Mutating a minibinder against a SOUL heme-binding protein

The target is the SOUL heme-binding protein from Paracoccaceae.

Target sequence: MQILWLGLWLVMAGTAMADQQKHKGYEMPPYTVESVADGVELRRYGPHVVAEVTVTGDRSTAISRGFRALAGYIFGGNEGGEKIAMTVPVAQTPAGGDRWTVQFTMPGAYGVETLPVPRDAAVKLRQVAGDRQAVVTFSGLPQTADMETRAAKLRDWIAARGLTVTAGPHYQFYDAPLTLPWRRRNEVSFSVE

Starting binder: MTFKSAVELFHELFDIFEKNIGDMEKFLEDAEKVAKIVEKQENGPELMEDFKEVVKFFEDLFQ

A model of the two together, with the target as the first chain:
């Protein structure tokens, strides 16, 4: 009898800890860390909703234009004129050719059905199923060549572990553009199975 | 020039932020010109609250 209660308690406590993760007071997508090895975290991301746009251009042009469109949505660029709390990180993933998908995660208080309809047709709302990701965290200014090198190294680590890349690379930026380099949290990740 | 919504203010202030990146004093100086326009509009009191929220958002980006 008491063992059943203990097991239920641990499950509820784990869920509550994942929901409380924040970076400098900003909510993050829900995840738990399954393991850490060689500076790589294997994370389990829970289901969440994203607002996303696909933008043509080089990486830095694309993230700037994508950020502007998505920030416009959360500052009332929607049918209700609703203001939506910002979360972190801003995510950026290659979309083929010279295109990039830029994403905000919507606060966990929202479901895809309760979010206001975007006024900008380029902004799409999407329910994301949970996935497993291999993640490397680093500081400094996020330079494209450096991130490509980190992505290549991470891809090798994934292959050495017998895992298969299913999506990515994902570039994730947790801090504002003027944040001092040693205080920045940047991530490169791949979805794996 | 007139502003009808928070999102229009956001995009104008975004332009000002990009023009003055790394220079909060110049950003705030140019943002004050927008505030004077909003204050003179019929919907000014309503929009002034939105203006303050948008300025706060950009101020946090200088941190």

All structures and outcomes here are predictions from a structural model, unverified by experiment.

Round 1 tests L61M, and predicted binding holds. Leu61, in the binder's third helix, rests against the target's Ala176 and Pro177. Methionine keeps both contacts and also reaches the target's Phe67. One flexible hydrophobic side chain seems to serve about as well as the other, and the starting design remains the running best.

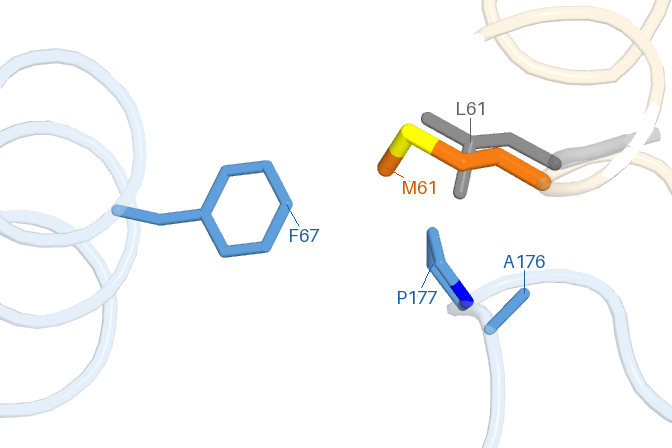
L61M beside the target's Phe67, Ala176 and Pro177, with the old side chain gray, the new one orange and target residues blue. Throughout, dashed lines are the polar contacts of just the one model drawn; the description keeps to bonds found in a majority of the models.

In round 2, there is reason to expect that E53D makes binding neither stronger nor weaker. The binder's Glu53, also in the third helix, lies against the target's Lys83 and forms a salt bridge with it. The shorter aspartate gives up the packing but keeps the bridge, suggesting that charge matters more than length. The mutation is not kept.

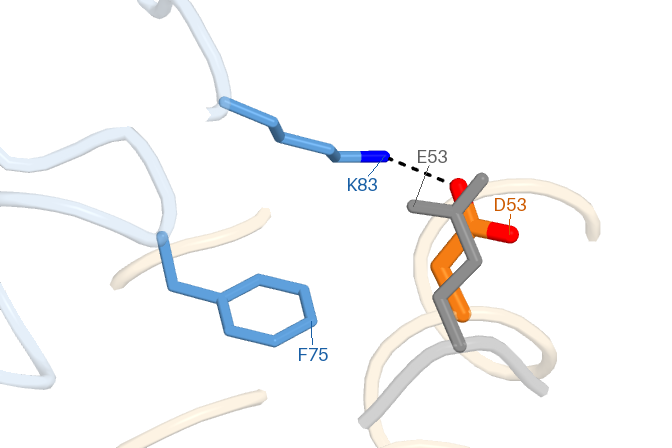
E53D with the target's Phe75 and Lys83.

Once F57L+D60E+L61Y+F62R is in the sequence, in round 3, predicted affinity is lower. In the running best, binder Phe57 touches the target's Phe67, Phe75 and Met86, while Asp60 grazes Tyr26 and Ala176, Leu61 meets Ala176 and Pro177, and Phe62 covers Leu178. The variant cannot be placed reliably on the target and is discarded. Shrinking Phe57 or putting a charge beside Leu178 could each spoil hydrophobic packing, but the effects cannot be separated.

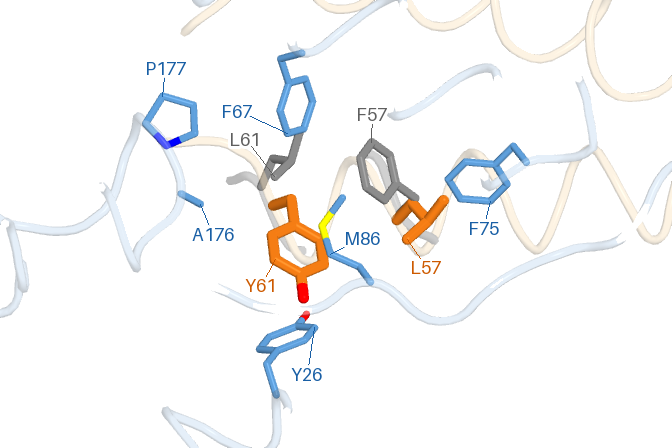
L61Y and F57L laid onto the earlier design's pose, with target residues including Phe67, Phe75, Met86 and Pro177.

For the binder carrying F10I, in round 4, modelled association is strongly disfavored relative to the running best. Phe10, in the binder's first helix, lies across the target's Ala71, Gly72 and Phe75. Alanine and glycine leave a shallow surface that a flat ring can cover well. With isoleucine no dependable binding mode emerges, so hydrophobicity alone appears insufficient, and Phe10 stays.

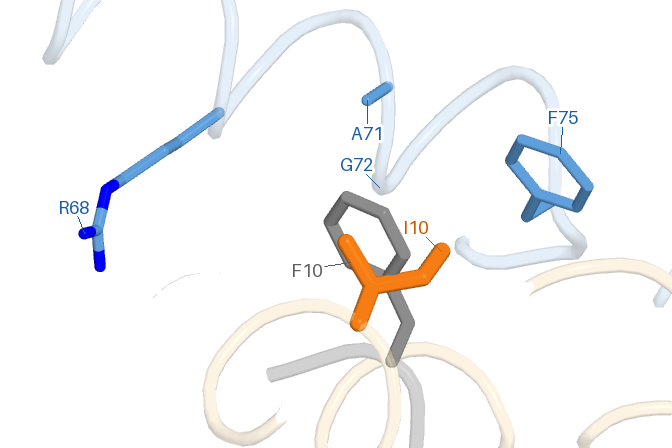
F10I with the target's Arg68, Ala71, Gly72 and Phe75.

In round 5, G22L renders the binder neither more nor less potent in the model. Gly22 sits in a binder loop and only brushes the target's Leu178. Leucine does no more, so its added bulk apparently finds little to cover, and it is not adopted.

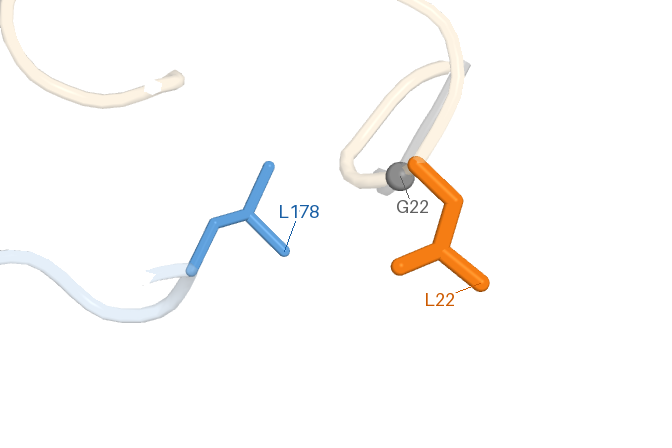
G22L near the target's Leu178.

Round 6 checks D15N+E18D+F57L+F62Y in silico, and it looks like a downgrade. Asp15 and Glu18, in the binder's first helix, both form salt bridges with the target's Arg68, and Glu18 also hydrogen-bonds to Ser64. The mutations neutralize one acid, shorten the other, and alter the rings that meet the target's Phe67, Phe75, Met86 and Leu178. The variant's placement is uncertain, and it is dropped. It shares F57L with round 3, which makes that mutation a suspect without isolating it.

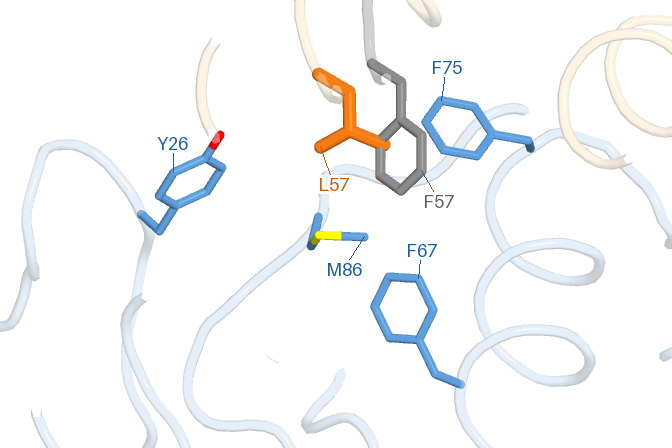
F57L with the target's Tyr26, Phe67, Phe75 and Met86.

Round 7 turns to Q63S, and computed binding holds. The binder's terminal Gln63 skims the target's Leu178 and Thr179, while serine skims only Thr179. Such marginal contacts probably contribute little, and the running best is unchanged.

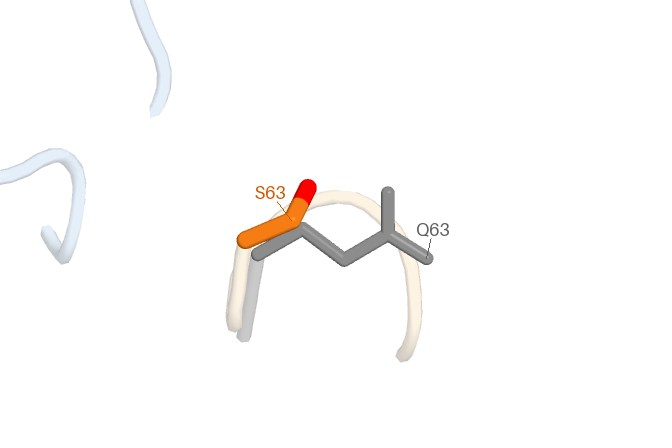
Q63S, with no target residue close enough to be drawn.

In round 8, F14R+E53K+F57D+D60S is expected to make binding much weaker. Phe14, in the binder's first helix, normally sits against the target's Phe67 and Arg68. The mutations put positive charges where the binder faces the target's Arg68 and Lys83, replace the Phe57 ring with an acid, and trim the peripheral Asp60. No convincing complex results, plausibly through both repulsion and lost hydrophobic contact, and the set is rejected.

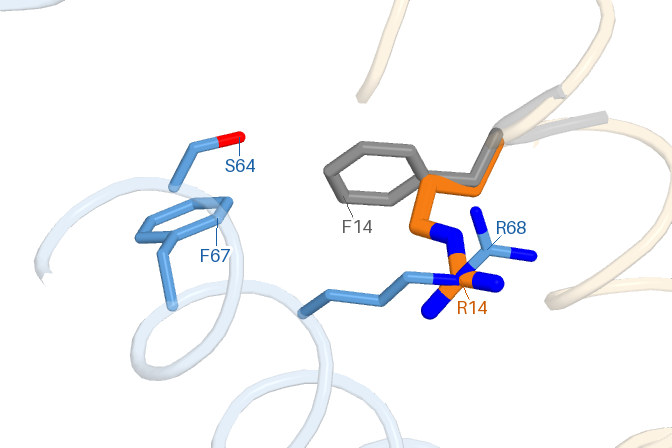
F14R laid onto the earlier design's pose, with the target's Ser64, Phe67 and Arg68.

With A6M+V7Q+F10M+D60L in the sequence, in round 9, predicted affinity is far lower. Binder Ala6 and Asp60 make only glancing contacts, but Val7 lies against the target's Gly72 and Gly77, and Phe10 covers the neighboring patch. The model cannot settle on an orientation for the variant, which is discarded. Given round 4, losing the Phe10 ring is a likely cause, though the other mutations may contribute.

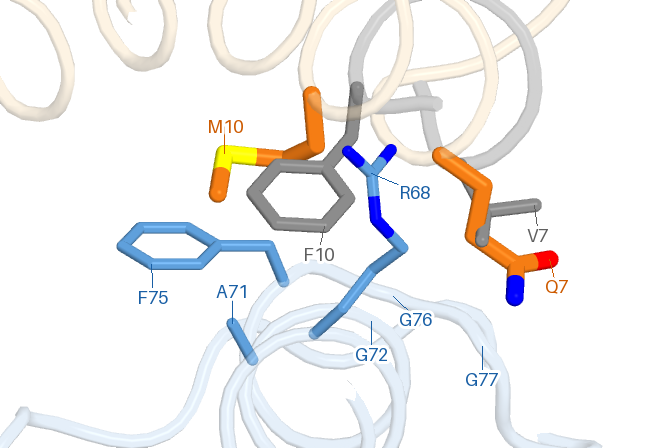
V7Q and F10M with target residues including Ala71, Gly72, Phe75 and Gly77.

For the binder carrying V7G+F14D+E53W+F62L, in round 10, computed association is heavily disfavored. Glycine removes the side chain facing the target's Gly72 and Gly77 and may loosen the helix. The other mutations remove the ring on the target's Phe67 and Arg68, the acid paired with Lys83, and the ring on Leu178. With no trustworthy structure and so many changes, the loss cannot be apportioned, and none is kept.

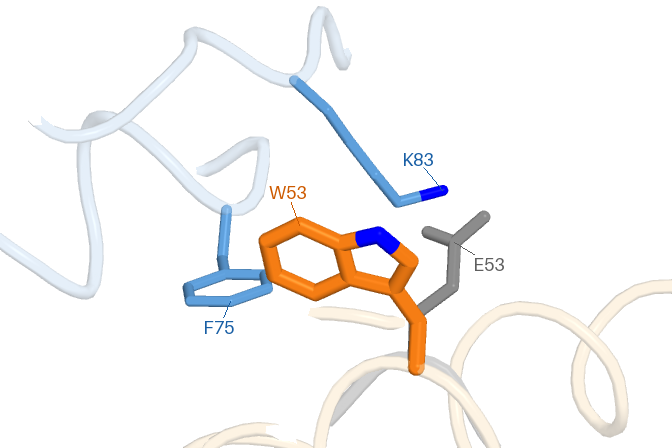
E53W laid onto the earlier design's pose, with the target's Phe75 and Lys83.

In round 11, A6M renders the binder more potent in the model. Ala6, in the binder's first helix, hardly reaches the target's Phe75 and Lys83, whereas methionine packs against both. A long nonpolar side chain suits the ring and the hydrocarbon stem of the lysine, and this seems to outweigh the loss of binder Asp50's salt bridge to Lys83. The mutation was also in round 9, where its companions presumably masked the benefit. A6M joins the running best.

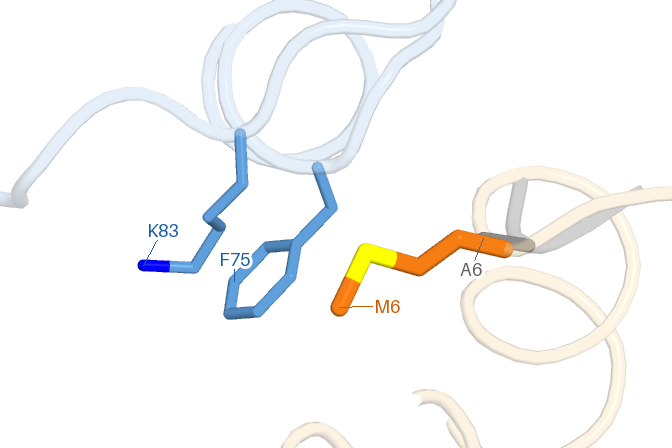
A6M with the target's Phe75 and Lys83.

Round 12 checks V7N in silico, and it looks like an upgrade. Binder Val7 now touches the target's Gly72, Gly76 and Gly77, with a backbone-to-backbone hydrogen bond to Phe75. Asparagine keeps the contacts with Gly76 and Gly77 and hydrogen-bonds to the backbone of Gly72 and Phe75. Glycine-rich stretches leave their backbone accessible, which probably explains why a small amide suits this site. Although binder His11 stops packing on the target's Arg68, and Phe57 on Met86, V7N is carried forward.

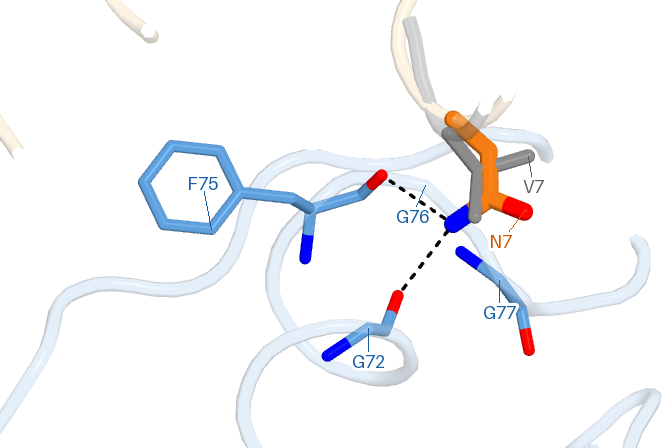
V7N with the target's Gly72, Phe75, Gly76 and Gly77.

Round 13 introduces I21W, and predicted binding holds. Ile21, in a binder loop, only grazes the target's Leu178. Tryptophan settles against both Pro177 and Leu178, and binder Phe57 regains the target's Met86. The contacts do not explain why no gain follows, and Ile21 stays.

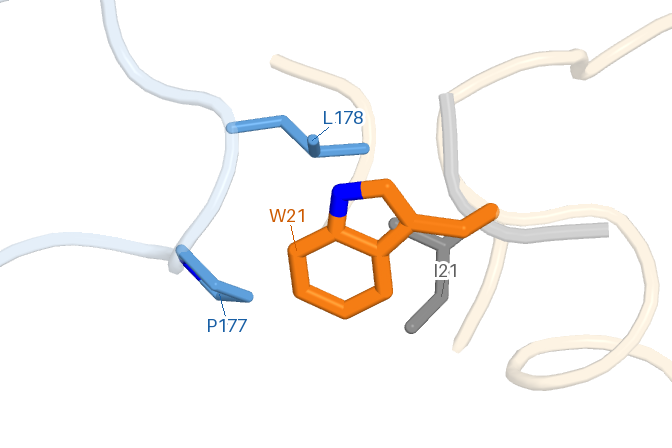
I21W with the target's Pro177 and Leu178.

In round 14, there is reason to expect that E18H makes binding weaker. Binder Glu18 forms a salt bridge with the target's Arg68, while histidine, shorter and lacking the negative charge, finds no lasting partner. Binder His11 packs on Arg68 again, but apparently cannot make up for the lost ion pair. Glu18 is retained.

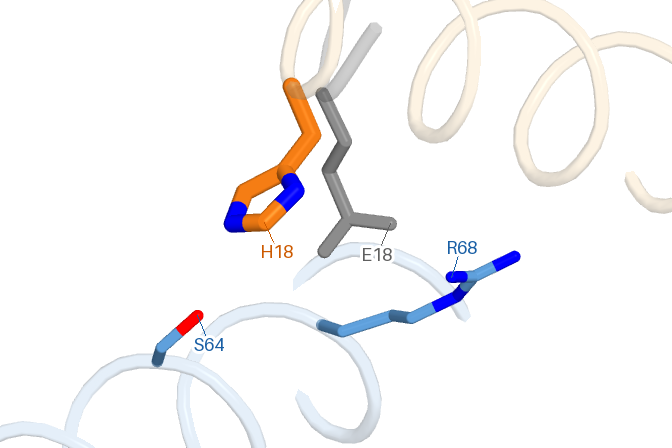
E18H with the target's Ser64 and Arg68.

Once D30E+E53D+V54I+F62Y is in the sequence, in round 15, predicted affinity is higher. Position 30, in the binder's second helix, makes no steady contact before or after. In the third helix the new residues keep their predecessors' target partners: Asp53 packs and pairs with Lys83, Ile54 meets Phe75, and Tyr62 covers Leu178. Binder Phe57 also regains the target's Met86, and Asp60 gains a hydrogen bond to Tyr26. The helix may be seated better, but no single mutation can be credited, and E53D alone was neutral in round 2. All four enter the running best.

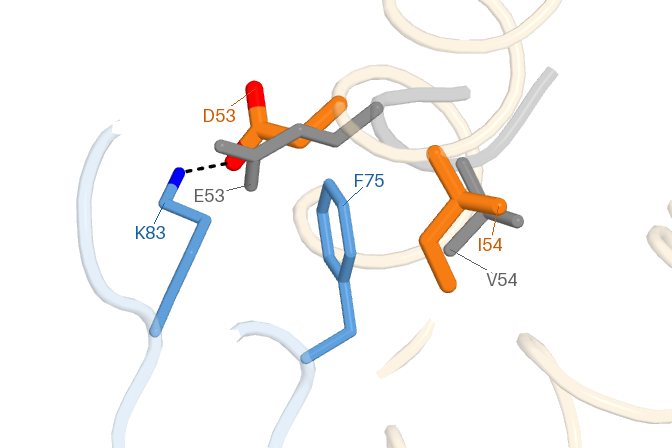
E53D and V54I with the target's Phe75 and Lys83.

For the binder carrying F10K, in round 16, modelled association is strongly disfavored. Lysine replaces the ring on the target's Ala71, Gly72 and Phe75 with a flexible, charged chain, and no reliable complex is found. Burying a charge would be costly, but uncharged isoleucine also fares badly, so the common cause is probably the missing ring. Phe10 remains.

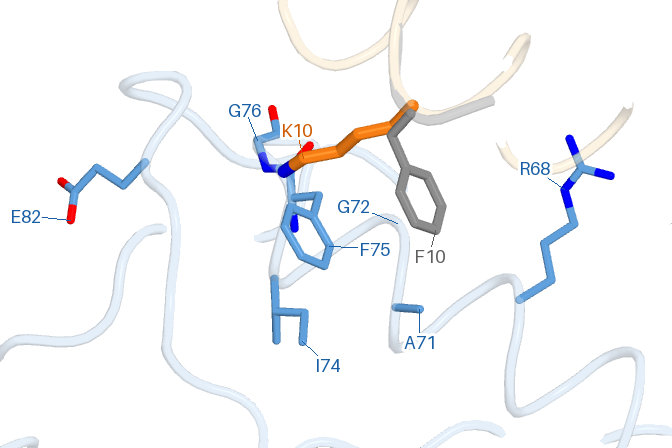
F10K laid onto the earlier design's pose, with target residues including Ala71, Gly72 and Phe75.

In round 17, M6A+F17L+D53E+L61F renders the binder much less potent in the model. Binder Met6 packs on the target's Phe75, Glu82 and Lys83, whereas alanine just brushes Phe75. Position 17 has no steady target contact either way. Glu53 keeps the bridge to the target's Lys83, and binder Asp50 recovers its own. Leu61, now against the target's Phe67 and Ala176, gives way to a ring that touches Tyr26, Phe67, Met86 and Val88. Undoing the gain of round 11 probably hurts, but the contacts do not account for the full size of the drop. The set is discarded.

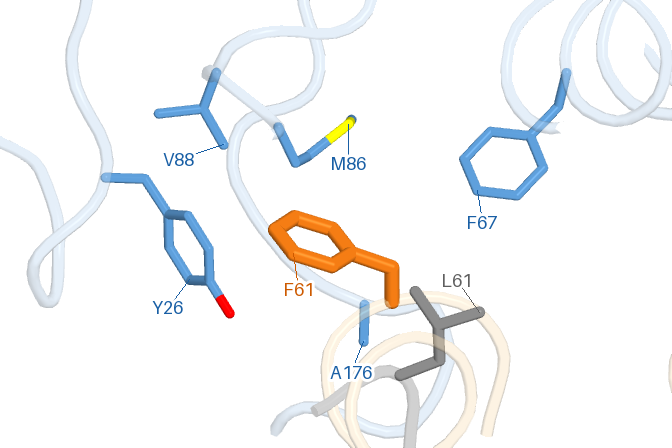
L61F with the target's Tyr26, Phe67, Met86, Val88 and Ala176.

Round 18 checks I21V in silico, and it looks like a wash. Valine loses the faint contact that binder Ile21 makes with the target's Leu178, and is not kept. Since larger and smaller residues perform alike, this loop position appears to matter little.

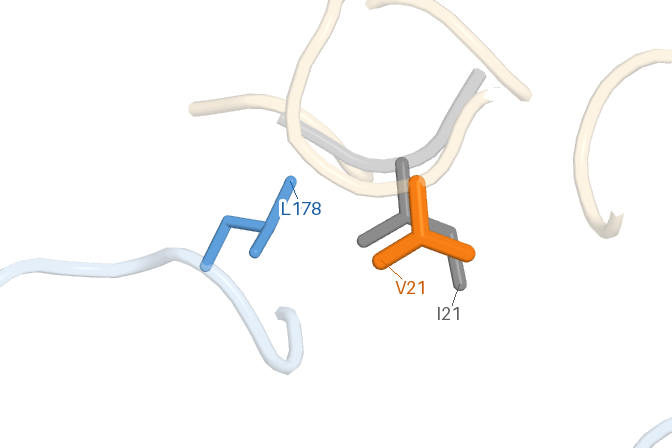
I21V near the target's Leu178.

The best design overall comes from round 15 and carries A6M+V7N+D30E+E53D+V54I+F62Y. It is predicted to bind far better than the starting design, and its modelled interface is a confident one.

Final binder: MTFKSMNELFHELFDIFEKNIGDMEKFLEEAEKVAKIVEKQENGPELMEDFKDIVKFFEDLYQ

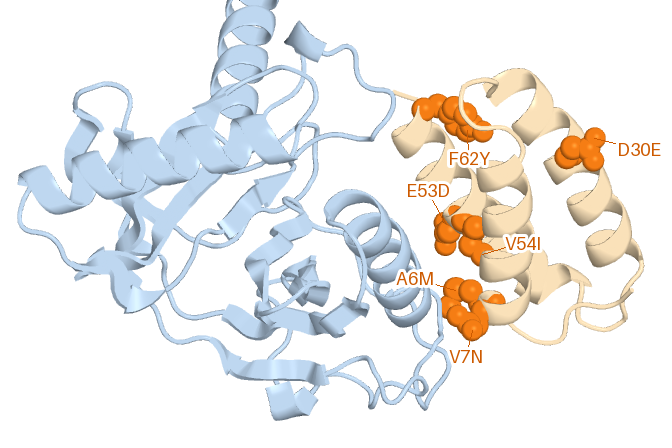
The whole final complex, with the target pale blue, the binder pale orange and the side chains that differ from the start as orange spheres.

The predictions favor a binder whose first and third helices cover the target's hydrophobic surface around Phe67 and Phe75, with acids facing Arg68 and Lys83. The clearest single-position preferences are phenylalanine at binder position 10, over the target's Ala71, Gly72 and Phe75; methionine at 6, against Phe75 and Lys83; asparagine at 7, bonding to the backbone of Gly72 and Phe75; and glutamate at 18, paired with Arg68. Binder Phe14 and Phe57 also look worth keeping, though they are changed only in combinations, as do His11 and Asp15, which both engage the target's Arg68.

Elsewhere on the binder, the model accepts either acid at 53, valine or isoleucine at 54, leucine or methionine at 61, and phenylalanine or tyrosine at 62, with Asp60 available to bond to the target's Tyr26. The substitutions tried at 21, 22 and 63 offer no predicted gain. The predictions argue against removing the central aromatic rings, placing charges on the hydrophobic patch, or taking away the acids that face the target's basic residues.